Designing a nanobody against an Actinomadura mCpol domain-containing protein

The starting design is a 116-residue nanobody (VHH) that rests its CDRs and part of its framework against a largely helical face of the target, an mCpol domain-containing protein from Actinomadura. The target sequence may represent just one domain of that protein. All structures and binding changes here are a model's predictions, and none has been measured.

Target sequence: MMYAHFDGDDIGPKLELMLLDDDDDSARSYSHSISQALAWVREYMTNKGATVVVAGGDDLVARWPSNFVTIDDIEYMRSGFFETCGRTLSVGVGSRASEAASNLRRAKLQGKNQIVSAVVSFNQG

Starting nanobody: QVQLQESGGGLVQAGGSLRLSCVASGRTFILIAIVWFRQAPGKERKFVAAINRKITLYAESVKGRFTISRDNAKNTVHLQMNSLKPEDTAVYYCHSTSIDPRDSYWGKGTQVTVSS

Residues are numbered sequentially along each chain, not by an antibody scheme. The nanobody's A33, A50, N52, I55 and L57 gather around target F82, while its V35 and H95 meet target E83. From the framework, F37 lies against target Y76, F47 covers target E75 and S79, and K46 forms a salt bridge with target D72.

All mutations are in the nanobody. Each mutant is built on and compared with the template, the best design so far, which at first is the starting design.

1. What does A50I+I51V+N52W+I55T do to binding? In CDR2, A50, N52 and I55 lie against target F82, I51 grazes it, and N52 also hydrogen-bonds to the backbone of target G86. The predicted effect is strongly negative, and the starting design remains the template. The model cannot place this mutant reliably. Larger side chains at 50 and 52 may crowd F82, but the four mutations cannot be judged separately.

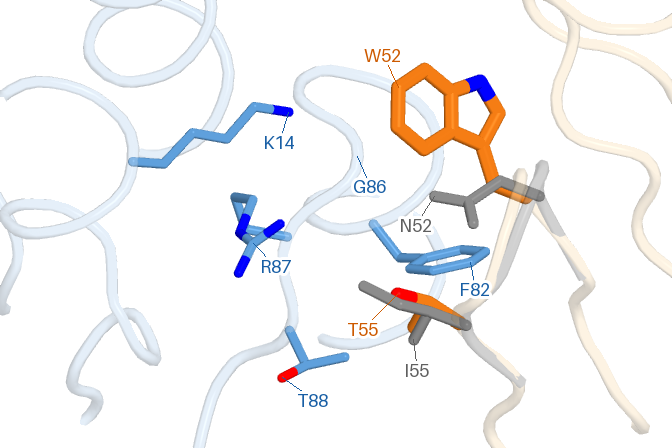
N52W and I55T are overlaid on the template's pose near target F82, G86 and T88, with old side chains in gray, new ones in orange and target residues in blue. These views use one predicted model apiece and draw its polar contacts as dashes; a bond that most other predictions lack is treated as absent in the text.

2. How does I55N fare by itself? I55 sits against target F82. The mutation is predicted to boost binding, and this mutant becomes the template. N55 keeps the F82 contact and adds one with target T88. A polar amide plausibly suits this spot, where the aromatic ring borders a polar loop, better than a purely hydrocarbon side chain does.

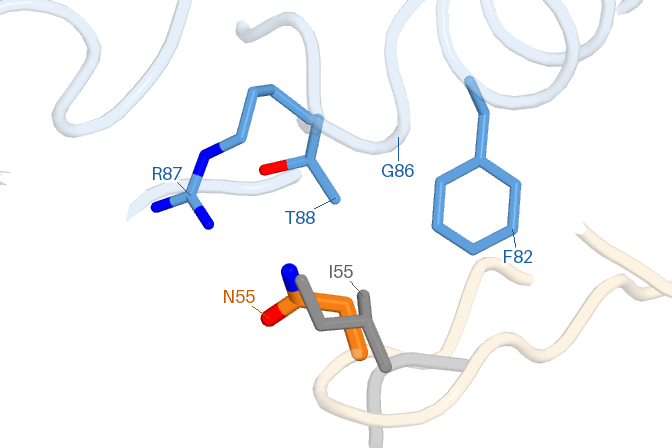
I55N is shown with target F82, G86, R87 and T88.

3. What follows from A50Y+I51L+N55S+A59T? A50 and N55 contact target F82, and N55 also reaches target T88, while I51 and A59 only brush target F82 and E75, respectively. This mutant is expected to be a much weaker binder and is set aside. No dependable binding pose emerges. One suspect is the tyrosine, which needs far more room beside F82 than alanine's methyl group.

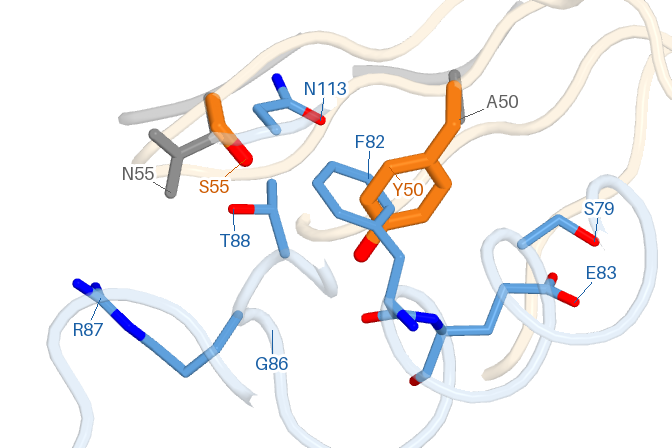
A50Y and N55S are overlaid on the template's pose near target S79, F82, E83 and T88.

4. How does I32V+A50I+Y58H+S96D compare? A50 rests on target F82. The others make glancing contacts: I32 with target E83, T84 and G86, Y58 with target R78, and S96 with target E83. The combination is computed to be highly unfavorable, so the template stays. Its placement on the target is uncertain. Bulk at 50 could be responsible, as could a new negative charge near E83.

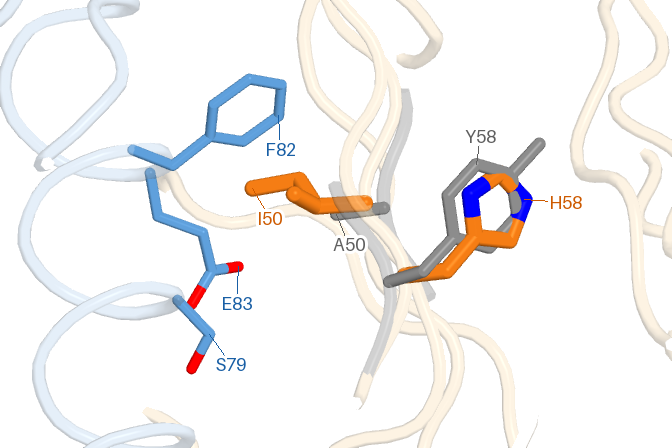
A50I and Y58H are overlaid on the template's pose beside target S79, F82 and E83.

5. What happens with I51E? I51 has only marginal contact with target F82. The mutation is predicted to diminish binding and is not kept. E51 grazes F82 just as lightly, so the contacts do not explain the loss. This position usually faces into a nanobody's fold, where a charge could unsettle the support for CDR2.

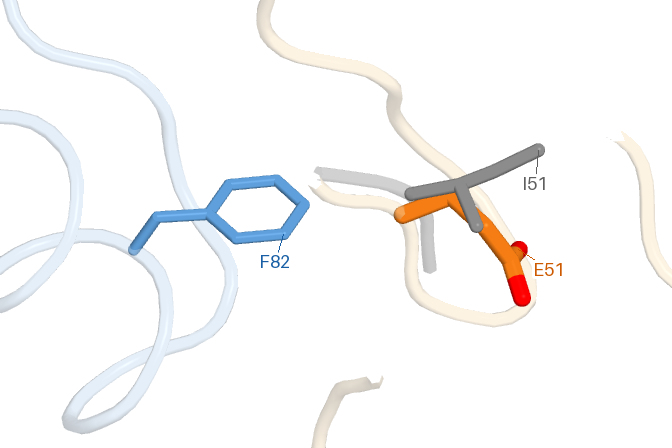
I51E is shown with target F82.

6. What is the effect of A50T alone? The methyl group of A50 lies against target F82. The predicted effect is large and negative, and alanine stays. The model no longer finds a trustworthy pose. Threonine is only modestly larger, which suggests a tight space with no room for a branched side chain, although its hydroxyl may also be unwelcome. This could also account for the earlier losses in mutants that enlarge position 50.

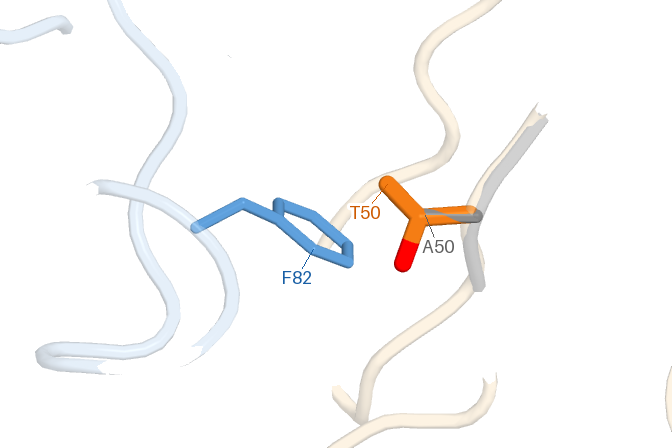
A50T is overlaid on the template's pose next to target F82.

7. How does binding respond to K54E? The nanobody's K54 lies close to target K14, another positive charge. The reversal is computed to be favorable, and the template now carries K54E+I55N. E54 forms salt bridges with target K14 and R87. The gain probably comes from replacing repulsion with attraction to this basic patch.

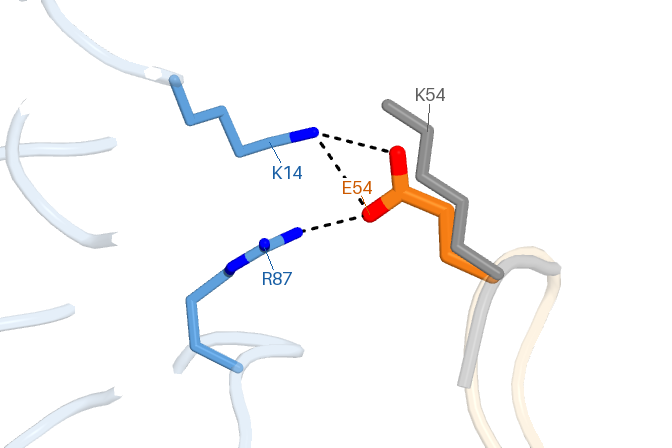
K54E is shown with target K14 and R87.

8. What does T97L do in CDR3? T97 only just reaches target E83. Predicted binding is essentially unchanged, so the template keeps threonine. L97 does settle against E83, presumably along the hydrocarbon part of its side chain, but the closer contact brings no clear gain on its own.

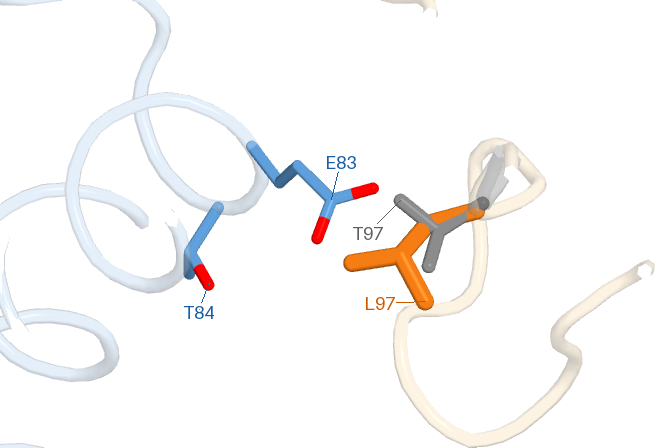
T97L is shown with target E83 and T84.

9. Where does V35Y+I51G+N55M+L57S lead? V35 contacts target E83, I51 skims target F82, N55 meets target F82 and T88, and L57 spans target R78, S79 and F82. The set is predicted to diminish binding sharply and is discarded. Without a reliable pose, the cause is open. Serine may give up leucine's broad contact, tyrosine may crowd E83, and glycine may loosen CDR2.

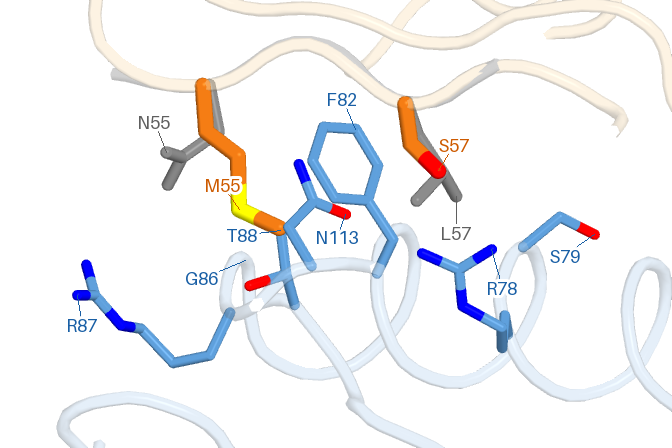
N55M and L57S are overlaid on the template's pose near target R78, S79, F82 and T88.

10. What comes of I30S+T97L+P101G+D103N? T97 lightly touches target E83, and the other three residues have no lasting contact with the target. This mutant is expected to be a stronger binder, and all four mutations enter the template. L97 lies against E83, while S30, G101 and N103 still make no stable contact. Since T97L alone is neutral, the contacts do not explain the gain. A change in loop shape, flexibility or charge may contribute, but no single mutation can take the credit.

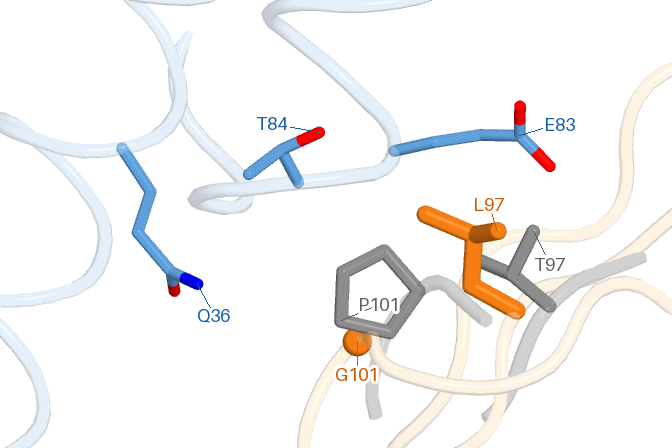
T97L and P101G are shown with target Q36, E83 and T84.

11. How does V35Y+H95L+L97P+D100E perform? V35 and L97 press against target E83, H95 hydrogen-bonds to it, and D100 brushes target Q36. The predicted effect is strongly negative, leaving the template as it is. The modelled complex is too uncertain to assign new contacts. Three partners of E83 change together: leucine cannot supply histidine's side-chain hydrogen bond, proline restricts the backbone, and tyrosine adds bulk. Any of these could matter.

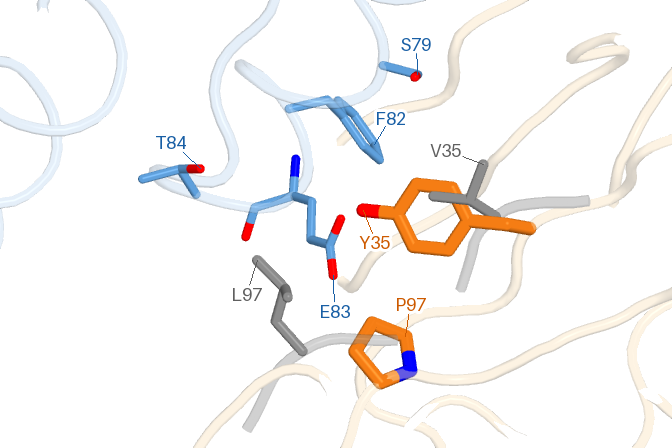
V35Y and L97P are shown with target S79, F82, E83 and T84.

12. What about I51V alone? I51 is at the edge of contact with target F82. The computed effect is about neutral, and isoleucine is retained. V51 touches F82 just as faintly. Set beside I51E, this suggests that the position has a structural role that either branched hydrophobic residue can fill.

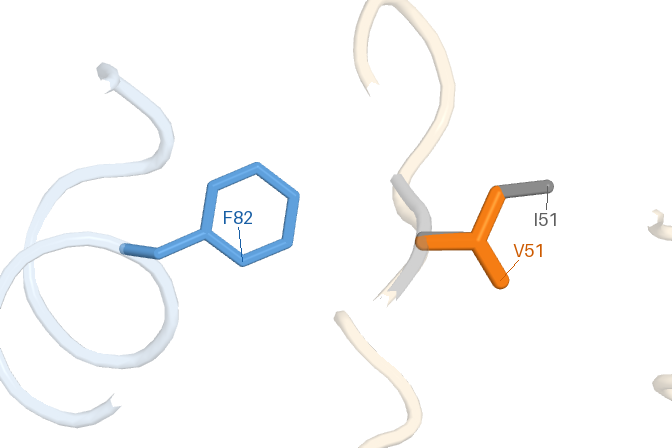
I51V is shown with target F82.

13. What results from F29S+S30I+N55I+L97T? F29 and S30 have no persistent target contact, N55 meets target F82 and T88, and L97 rests on target E83. The mutant is expected to be a weaker binder and is not adopted. I55 keeps F82 but loses T88, and T97 hydrogen-bonds to E83. Elsewhere, the nanobody's A33 loses its contact with target E83, and its L57 loses target S79. Undoing I55N probably contributes, given mutant 2, though the other mutations may share the blame.

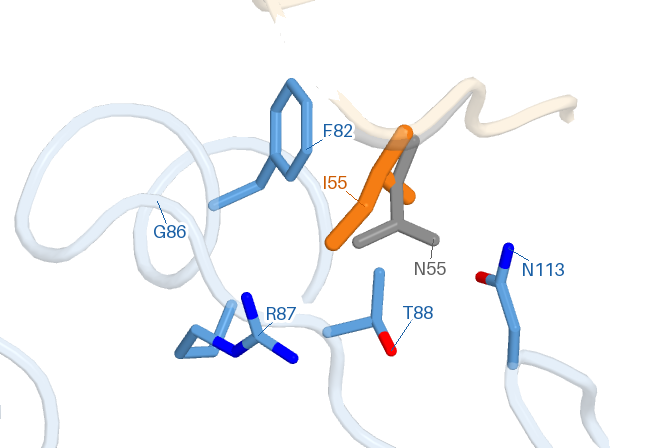
N55I is shown with target F82, G86, R87, T88 and N113.

14. How does A50V+T56I+L57F+L97Y turn out? A50 contacts target F82, the backbone of T56 hydrogen-bonds to target N113, L57 covers target R78, S79 and F82, and L97 meets target E83. The combination is computed to be very unfavorable, and the template stands. No convincing pose is found. All four side chains grow, so crowding is plausible, and valine at 50 has much the same shape as the threonine in mutant 6.

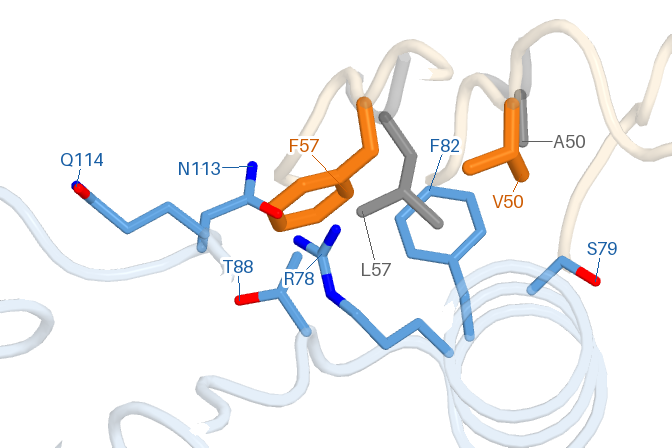
L57F and A50V are overlaid on the template's pose near target R78, S79, F82 and N113.

15. What does R102K do? R102, in CDR3, makes no consistent contact with the target. Predicted binding stays about level, and the mutation is not carried forward. K102 finds no regular partner either. Keeping the same charge at a position outside the interface probably changes little that the target can sense.

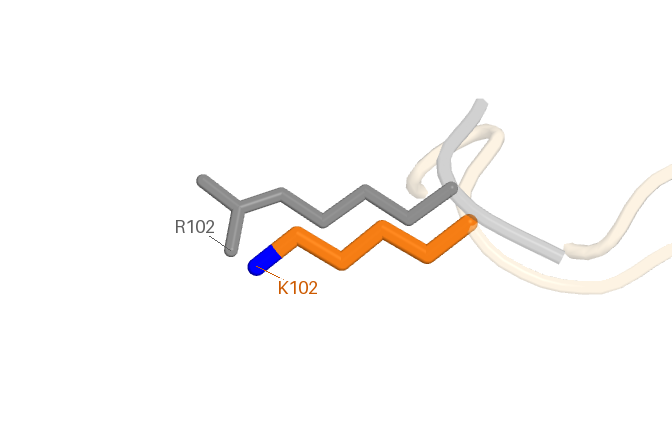
R102K is shown, with no target residue close enough to be drawn.

16. How does I51P affect binding? I51 makes only a faint contact with target F82. The mutation is predicted to diminish binding greatly and is rejected. The model cannot settle on a pose. Proline lacks a backbone NH and fits poorly within a β-strand, so it may displace the neighboring A50 and N52, which both contact F82.

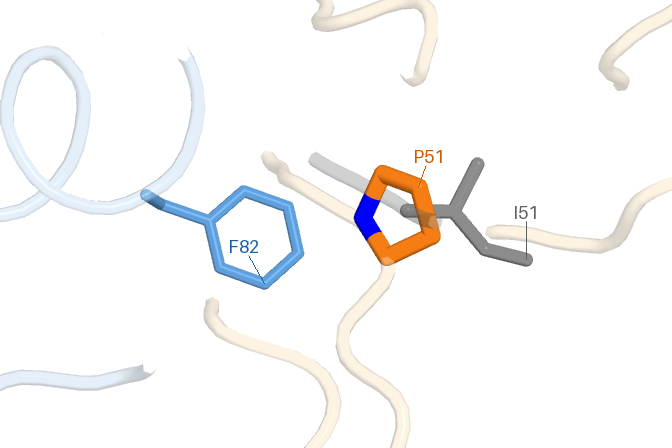
I51P is overlaid on the template's pose beside target F82.

The best design overall is mutant 10, which differs from the start by I30S+K54E+I55N+T97L+P101G+D103N. It is expected to be a much stronger binder than the starting design, and its interface is predicted with confidence.

Final nanobody: QVQLQESGGGLVQAGGSLRLSCVASGRTFSLIAIVWFRQAPGKERKFVAAINRENTLYAESVKGRFTISRDNAKNTVHLQMNSLKPEDTAVYYCHSLSIDGRNSYWGKGTQVTVSS

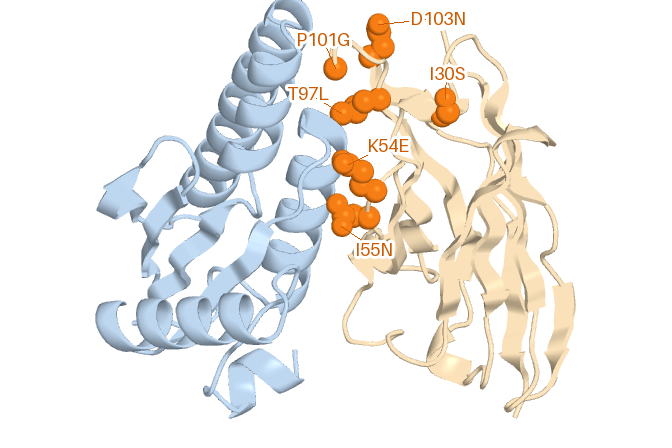
The whole final complex is shown with the target in pale blue, the nanobody in pale orange and the side chains that differ from the start as orange spheres.

Against this target, the predictions favor a close fit around target F82 and E83. The nanobody's A33, A50, N52, N55 and L57 surround F82, while its A33, V35 and L97 lie against E83 and its H95 supplies a hydrogen bond. Framework residues F37, K46 and F47 extend the interface along the helix, though their preferences are untested. The clearest predicted gains come from an acidic side chain at 54, facing target K14 and R87, and from asparagine at 55, reaching target T88. Leucine at 97 is part of a predicted gain only alongside S30, G101 and N103.

The predictions also favor keeping a small alanine at 50 and a branched hydrophobic residue, isoleucine or valine, at 51. They argue against a larger side chain at 50, glutamate or proline at 51, and lysine at 54. Bulky replacements at 35 and 52 and the loss of L57 or H95 also look risky, although that evidence comes only from mutants with several mutations at once.